# Minibinder substitutions against a Corynebacterium carboxymuconolactone decarboxylase family protein

The target was a carboxymuconolactone decarboxylase family protein from Corynebacterium.

Target sequence: MSSDSAVPAYRTTTQYKALVNMLKTVRAGIRDSGLDKSTAELMNLLSSSINGCEACWVTHAREARRVGVDEQKMQILQYMEPRAAIRHEVFSASEQAALYFAFAFTVPAEDLISEARREASRYFSSEQLTAMEWLTIAINSFNRITIAHEDDADA

Starting binder sequence: DEELERQMSPLGRRIYRRMKRLRRFGPSAVVRYLARVDIGYISPFILQVLTPEEKEEYRRQRR

Backbone model:
């Protein structure tokens, strides 16, 4: 239990704490799979941009910079329409596949997830693919709860 | 203006709209907001829609 009145109430719930614990296992899965940290942050950035989560964007952009993500890549994910961004030449083939995977898990449509998984399997092991799908599930969950409780000063 | 937003991500459109709302508080408020969300130098997407006053304020703050 936090004594700091600055901690938002939704973060003190049992359910939010369970989500944070799940994130720890997701991070362990990424590490154990050998998935490149920069690739993981590109996926977090794309999902956060699609969902319009400004707070999540800022958090993950700082981490992306720390792990060496190029500033042009971040600018493209932040502002460019997602389907165009995914295919941008600044990204390698494996990065484009990872972004497509994150897109499919963020905005699923008939056959899109299976198509994206098939494409990603050209570049990533089955262990990495498992880590990638749970990463995207986690970021989308955090995007949603964060947006739902975002400061409404701009509402 | 609709054409520009159509080419943007959902987050980009949100930032653009918030930036425009902050204009009523002056260029310093706009630049402070952008410095937080762009986490560095002004993105080319945003640079093209800044007023001369906002561009001047950005240069002053980088000193």
């Amino acid at each position: 239990m936090s004594s700091d009145s600055a901690v938002p109430a939704y973060r003190t719930t049992t359910q939010y704490k369970a989500l944070v614990n799940m994130l720890k296992t997701v991070r362990a899965g990424i590490r154990d799979s050998g998935l490149d940290k920069s690739t993981a942050e590109l996926m977090n950035l794309l999902s956060s941009s699609i969902n319009g989560c400004e707070a999540c964007w800022v958090t993950h952009a700082r981490e992306a910079r720390r792990v060496g993500v190029d500033e042009q890549k971040m600018q493209i994910l932040q502002y460019m329409e997602p389907r165009a961004a995914i295919r941008h030449e600044v990204f390698s083939a494996s990065e484009q596949a990872a972004l497509y995977f994150a897109f499919a898990f963020t905005v699923p449509a008939e056959d899109l997830i299976s198509e994206a998984r098939r494409e990603a399997s050209r570049y990533f092991s089955s262990e990495q693919l498992t880590a990638m799908e749970w990463l995207t599930i986690a970021i989308n969950s955090f995007n949603r709860i964060t947006i739902a409780h975002e400061d409404d000063a701009d509402a | 203006d609709e054409e520009l937003e159509r080419q943007m991500s959902p987050l980009g459109r949100r930032i653009y709209r918030r930036m425009k709302r902050l204009r009523r508080f002056g260029p310093s408020a706009v630049v402070r907001y952008l410095a937080r969300v762009d986490i560095g130098y002004i993105s080319p997407f945003i640079l093209q829609v800044l007023t001369p006053e906002e561009k001047e304020e950005y240069r002053r703050q980088r000193r």

All structures described here were computer models, and all binding outcomes were predicted from them rather than measured.

## Round 1: P10A and S43F

In the starting binder, which served as the first reference, P10 in helix 2 rested against target I50 and P82, and loop residue S43 lay against target Y79. Together, P10A and S43F scored far below the reference.

F43 reached target Q75 as well as Y79, but A10 only grazed the surface. Losing the proline's nonpolar fit may have outweighed the added contact, although the phenylalanine could also have contributed.

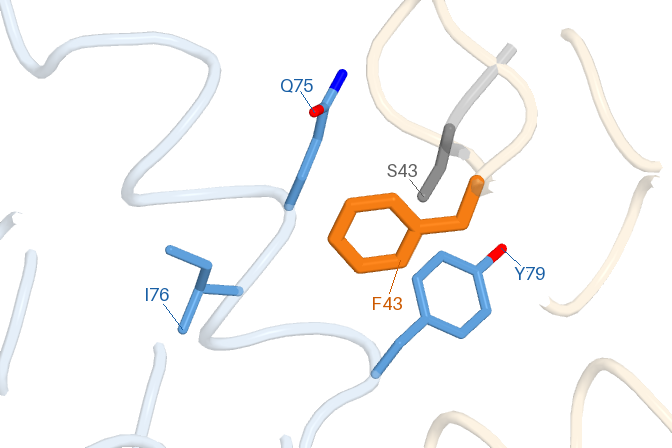
S43F, with the old side chain in gray, the new one in orange, and target Q75, I76 and Y79 in blue. Only one of the repeated predictions is pictured each time, with dashes for its possible hydrogen bonds; the discussion ignores those that don't recur across predictions.

## Round 2: R18F and V37I

R18F replaced a salt-bridge partner of target E54, while V37I enlarged a valine that touched E54 and hydrogen-bonded through its backbone to target Q78. The calculation disfavored the pair.

F18 found no lasting partner, and I37 stayed against E54 without the Q78 bond. Either missing polar interaction could explain the decline.

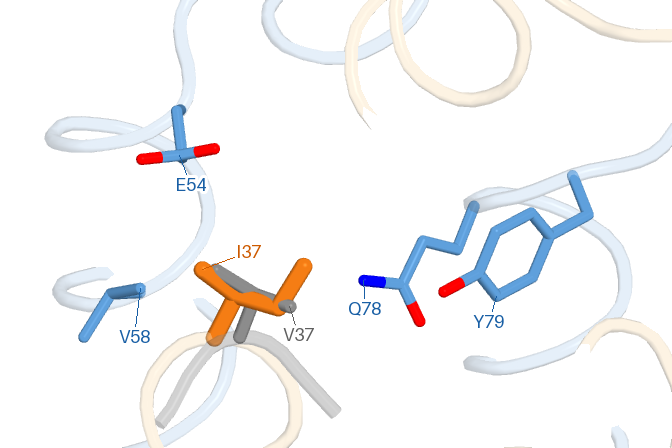
V37I beside target E54, V58, Q78 and Y79.

## Round 3: R6Y and R21P

R6Y and R21P changed arginines that only brushed target E81 and D154, respectively. This variant underperformed in silico.

Y6 remained marginal and P21 had no stable contact, so the interface explained little. A proline within helix 2 may have disturbed the binder's own backbone hydrogen bonding.

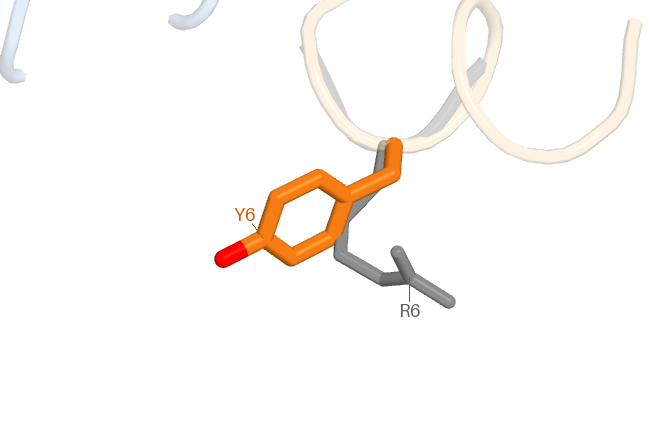
R6Y, with no target residue near enough to be drawn.

## Round 4: I39G and I46M

I39G removed a loop side chain that leaned on target A61 and R65, at a position whose backbone also bonded to R65. I46M altered a helix 4 contact with target Y79. The design came out ahead in the prediction and became the reference.

G39 hardly met R65, and M46 kept the Y79 contact. The backbone of binder D38 now bonded to R65, and binder Y41 gained a hydrogen bond to target E71. Glycine may have let the loop settle differently, but neither substitution was tested alone.

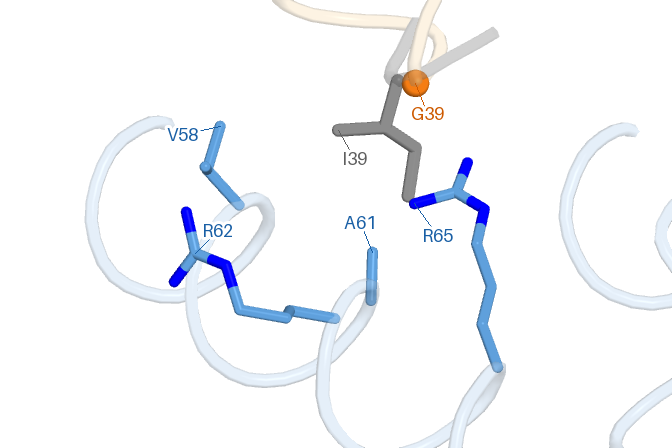
I39G near target V58, A61, R62 and R65.

## Round 5: L11I and P44L

Binder L11 nestled among target S49, G52, E54 and W57, whereas P44 just skimmed target Q75. The combination of L11I and P44L was predicted to be harmful.

I11 picked up target C53 and Q78 but lost W57, and binder R14 lost its hydrogen bond to the G52 backbone. Isoleucine branches closer to the backbone and probably suited this site less well than leucine.

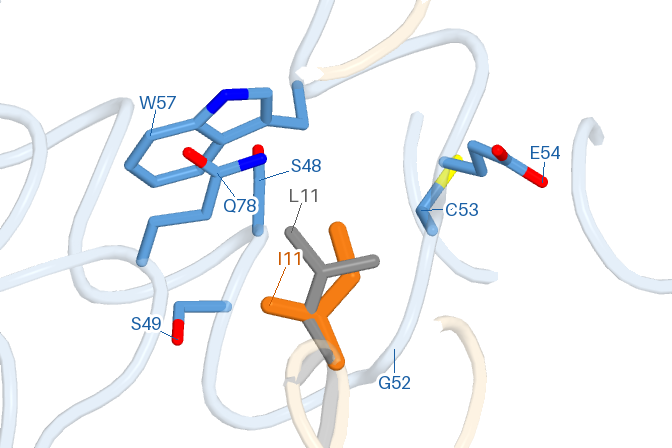
L11I among target S49, G52, C53, E54, W57 and Q78.

## Round 6: P52E and R62A

P52E and R62A both fell in binder helix 5, where neither original residue had a persistent target contact. The variant outperformed the reference in silico and replaced it, carrying both substitutions forward alongside I39G and I46M.

Neither new residue engaged the target, so contacts did not explain the gain. An effect on the helix or on overall charge was possible.

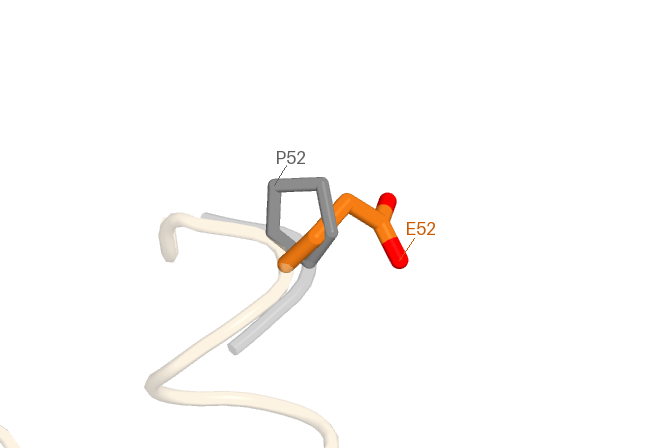
P52E, with no target residue close enough to show.

## Round 7: P10S and V37W

P10S removed the ring that met target I50 and P82, and V37W added bulk where valine contacted target E54 and Q78. The result fell far behind in the prediction.

S10 made only glancing contact. W37 spread over target E54, W57 and V58, but its backbone bond to Q78 was absent, and binder Y33 lost its hold on E54. Crowding by tryptophan may have compounded the loss of proline.

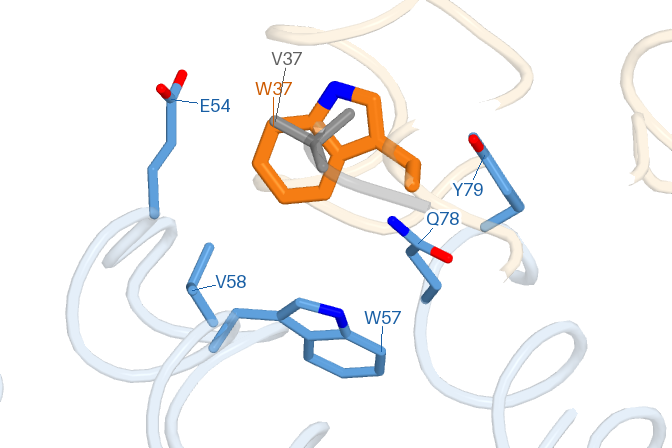
V37W with target E54, W57, V58, Q78 and Y79.

## Round 8: S9K and R18I

Binder S9 hydrogen-bonded to target S49 and the backbones of Q78 and Y79, while R18 formed salt bridges with target E54 and D154. S9K with R18I was strongly disfavored by the calculation.

The model could not place this binder reliably, leaving no new contacts to interpret. Lysine was plausibly too long for the serine's site, and losing the arginine may have added to the cost.

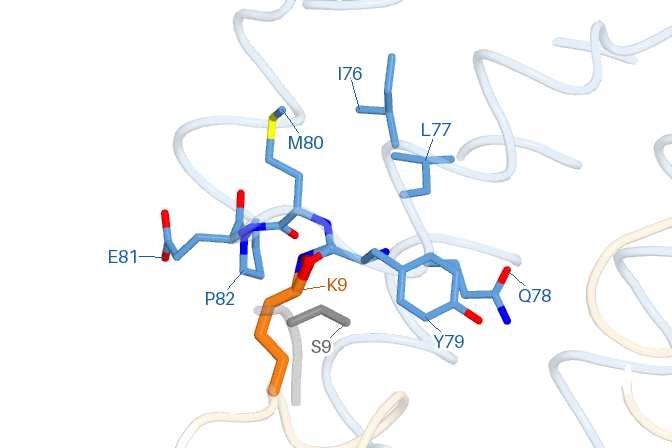
S9K alongside the target stretch from I76 to P82.

## Round 9: Y41W and P44I

Y41W replaced a tyrosine that hydrogen-bonded to target E71 and Q75, and P44I changed a proline that scarcely reached Q75. The pair scored below the reference.

W41 held no consistent contact, and I44 stayed peripheral. Tryptophan lacks the tyrosine hydroxyl, which likely suited these polar partners better than a larger ring did.

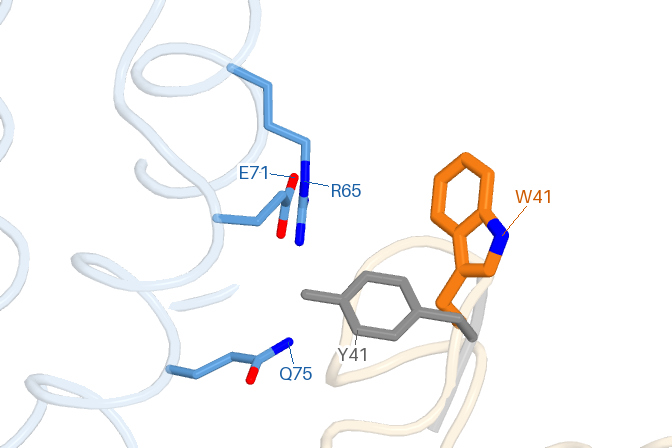
Y41W near target R65, E71 and Q75.

## Round 10: R18E and F45H

R18E reversed the charge facing target E54 and D154, while F45H changed a ring that covered target Q75, I76, Y79 and M80. The design underperformed by a wide margin in silico.

E18 had no stable partner, and H45 retained only Q75 and Y79. Repulsion between acidic groups and reduced hydrophobic packing were both plausible causes.

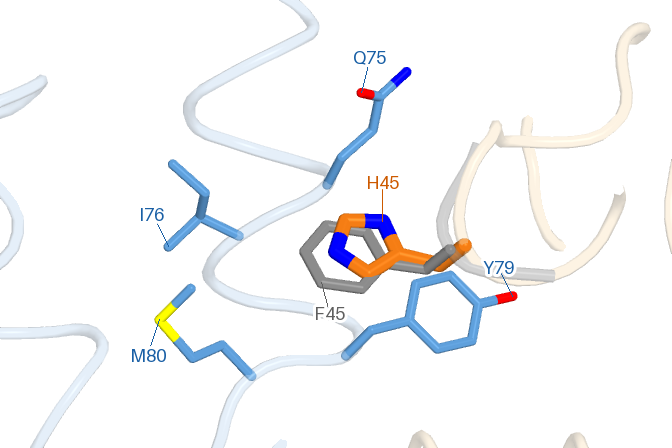
F45H against target Q75, I76, Y79 and M80.

## Round 11: R18Y and D38M

R18Y removed the charge paired with target E54 and D154. D38M replaced an aspartate that hydrogen-bonded to target Q78 and Y79. The calculation heavily disfavored this combination.

Y18 touched target A155 instead. M38 preserved the backbone bond to target R65 and the packing against Y79, but lost the hydrogen bonds to Q78 and Y79. Packing apparently could not make up for the missing polar interactions.

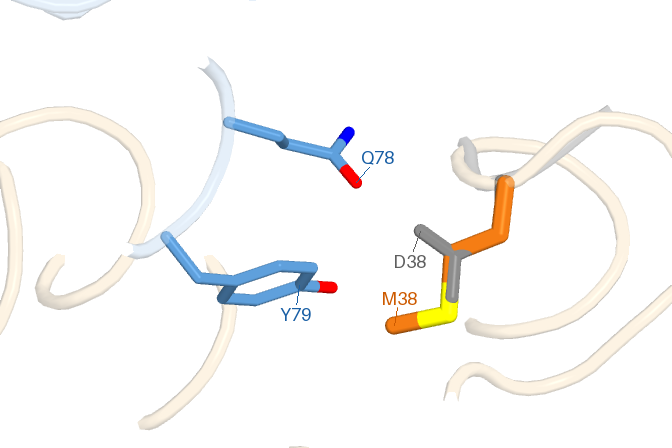
D38M next to target Q78 and Y79.

## Round 12: R21I and D38E

R21I changed an arginine at the fringe of target D154, and D38E lengthened the acid bonded to target Q78 and Y79. The variant came out behind in the prediction.

I21 made no lasting contact. E38 still bonded to Y79 but no longer to Q78, and binder Y41 lost its bond to target Q75. This suggested that length mattered at position 38 even with the charge preserved, though R21I could have shared the blame.

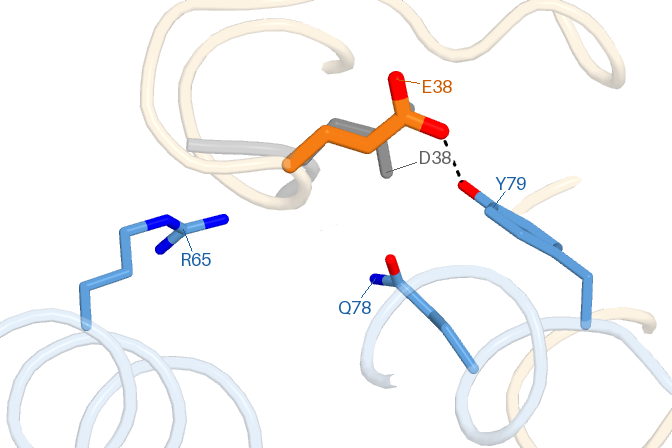
D38E with target R65, Q78 and Y79.

## Round 13: L11M and M46S

Binder L11 sat against target S49, G52, E54 and W57, and M46 against target Y79. Introducing L11M and M46S was predicted to be very harmful.

Like isoleucine earlier, M11 gained target C53 and lost W57. S46 hydrogen-bonded to Y79 instead of packing against it, while binder F45 lost target I76 and M80. Thinner nonpolar contact at either site probably contributed.

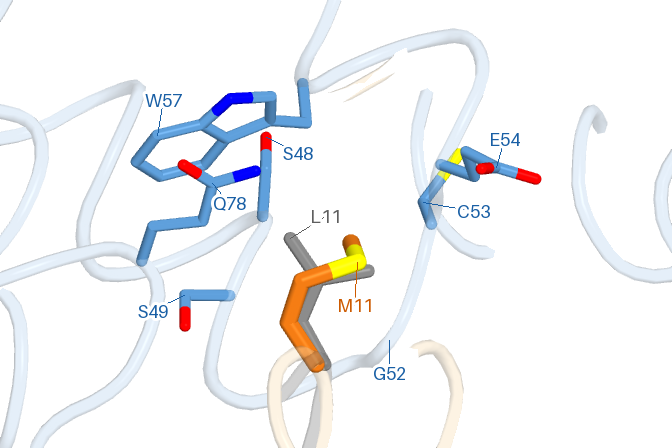
L11M surrounded by target S49, G52, C53, E54 and W57.

## Round 14: P10G and S43I

P10G took away the side chain lying on target I50 and P82, and S43I enlarged a residue touching target Y79. This design scored well below the reference.

G10 only skimmed the target. I43 added target Q75, but binder Y41 and F45 lost their contacts with it. Every replacement of P10 had accompanied a large drop, suggesting that its rigid ring mattered, although none was made in isolation.

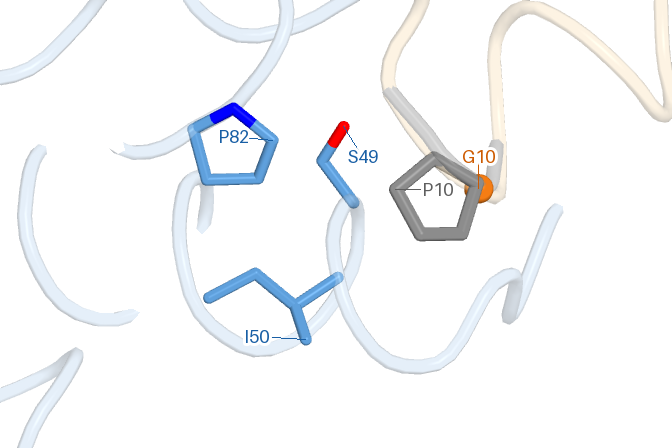
P10G beside target S49, I50 and P82.

## Round 15: S9H and R36T

S9H put a ring in place of the serine bonded to target S49, Q78 and Y79, and R36T replaced an arginine paired with target E54. The prediction placed the variant far behind.

As with S9K, no trustworthy bound arrangement emerged. The repetition pointed to limited room at binder position 9, although a cost from R36T could not be excluded.

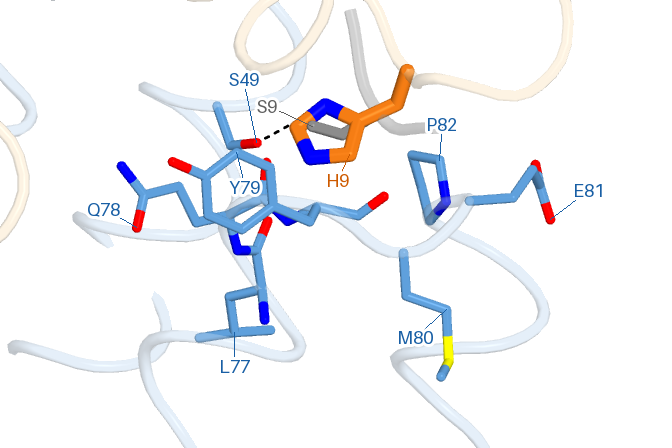
S9H with target S49 and residues L77 to P82.

## Round 16: G39I and M46G

G39I restored isoleucine where glycine lightly touched target R65, and M46G removed the side chain resting on target Y79. The pair was strongly disfavored by the calculation.

I39 now met target W57, M74 and Q75 rather than its original partners. G46 lost contact, and binder D38 lost its bond to target Q78. A shifted loop, reduced packing on Y79 or a glycine-weakened helix 4 could each have contributed.

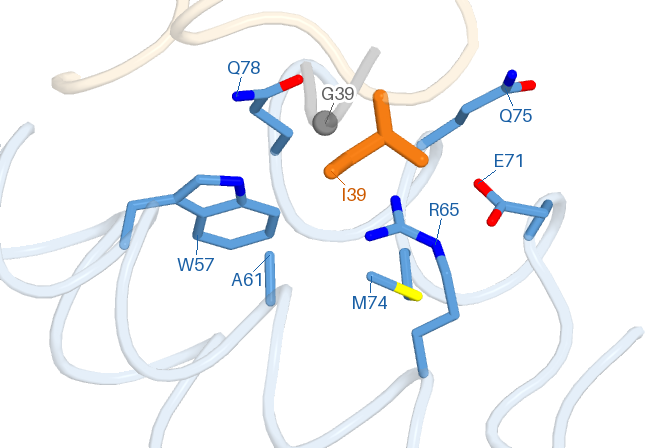
G39I, with the old binder overlaid on the new pose, near target W57, A61, R65, M74 and Q75.

## The resulting design and what the predictions favored

The best design was the round 6 reference, which carried I39G, I46M, P52E and R62A. It scored far above the starting binder, and its interface was modeled with confidence.

Final binder sequence: DEELERQMSPLGRRIYRRMKRLRRFGPSAVVRYLARVDGGYISPFMLQVLTEEEKEEYRRQAR

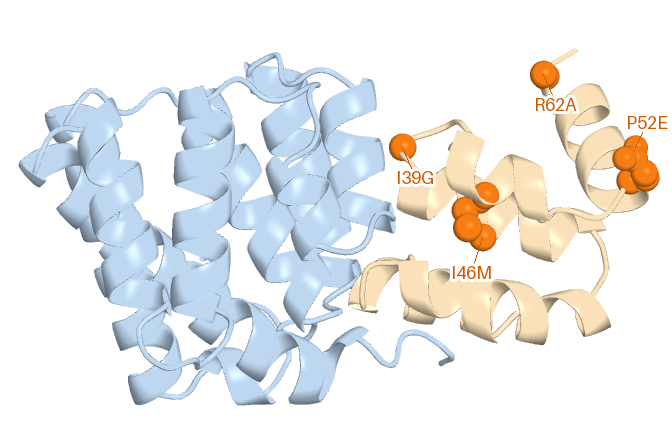
The final complex, with the target in pale blue, the binder in pale orange, and side chains that differ from the start as orange spheres.

Because substitutions came in pairs, preferences at individual positions remained inferences. The predictions favored a small, hydrogen-bonding serine at binder position 9, within a stretch where Q7, S9, L11 and G12 bonded backbone to backbone with the target. They also favored proline at 10 against target I50 and P82, and leucine at 11 reaching target W57.

Acidic target E54 was best matched by positively charged binder R18 and R36, alongside Y33 and a compact V37. Around target Q78 and Y79, the preferred binder offered a short acid at 38 and hydrophobic side chains at 45 and 46. Its loop held glycine at 39 and a tyrosine at 41 that bonded to target E71 and Q75.

The calculations disfavored designs that enlarged binder positions 9 or 37, replaced P10 or L11, removed the positive charge at 18, lengthened the side chain at 38, or put smaller or polar residues at 45 or 46. Extra packing did not rescue variants that gave up these specific interactions.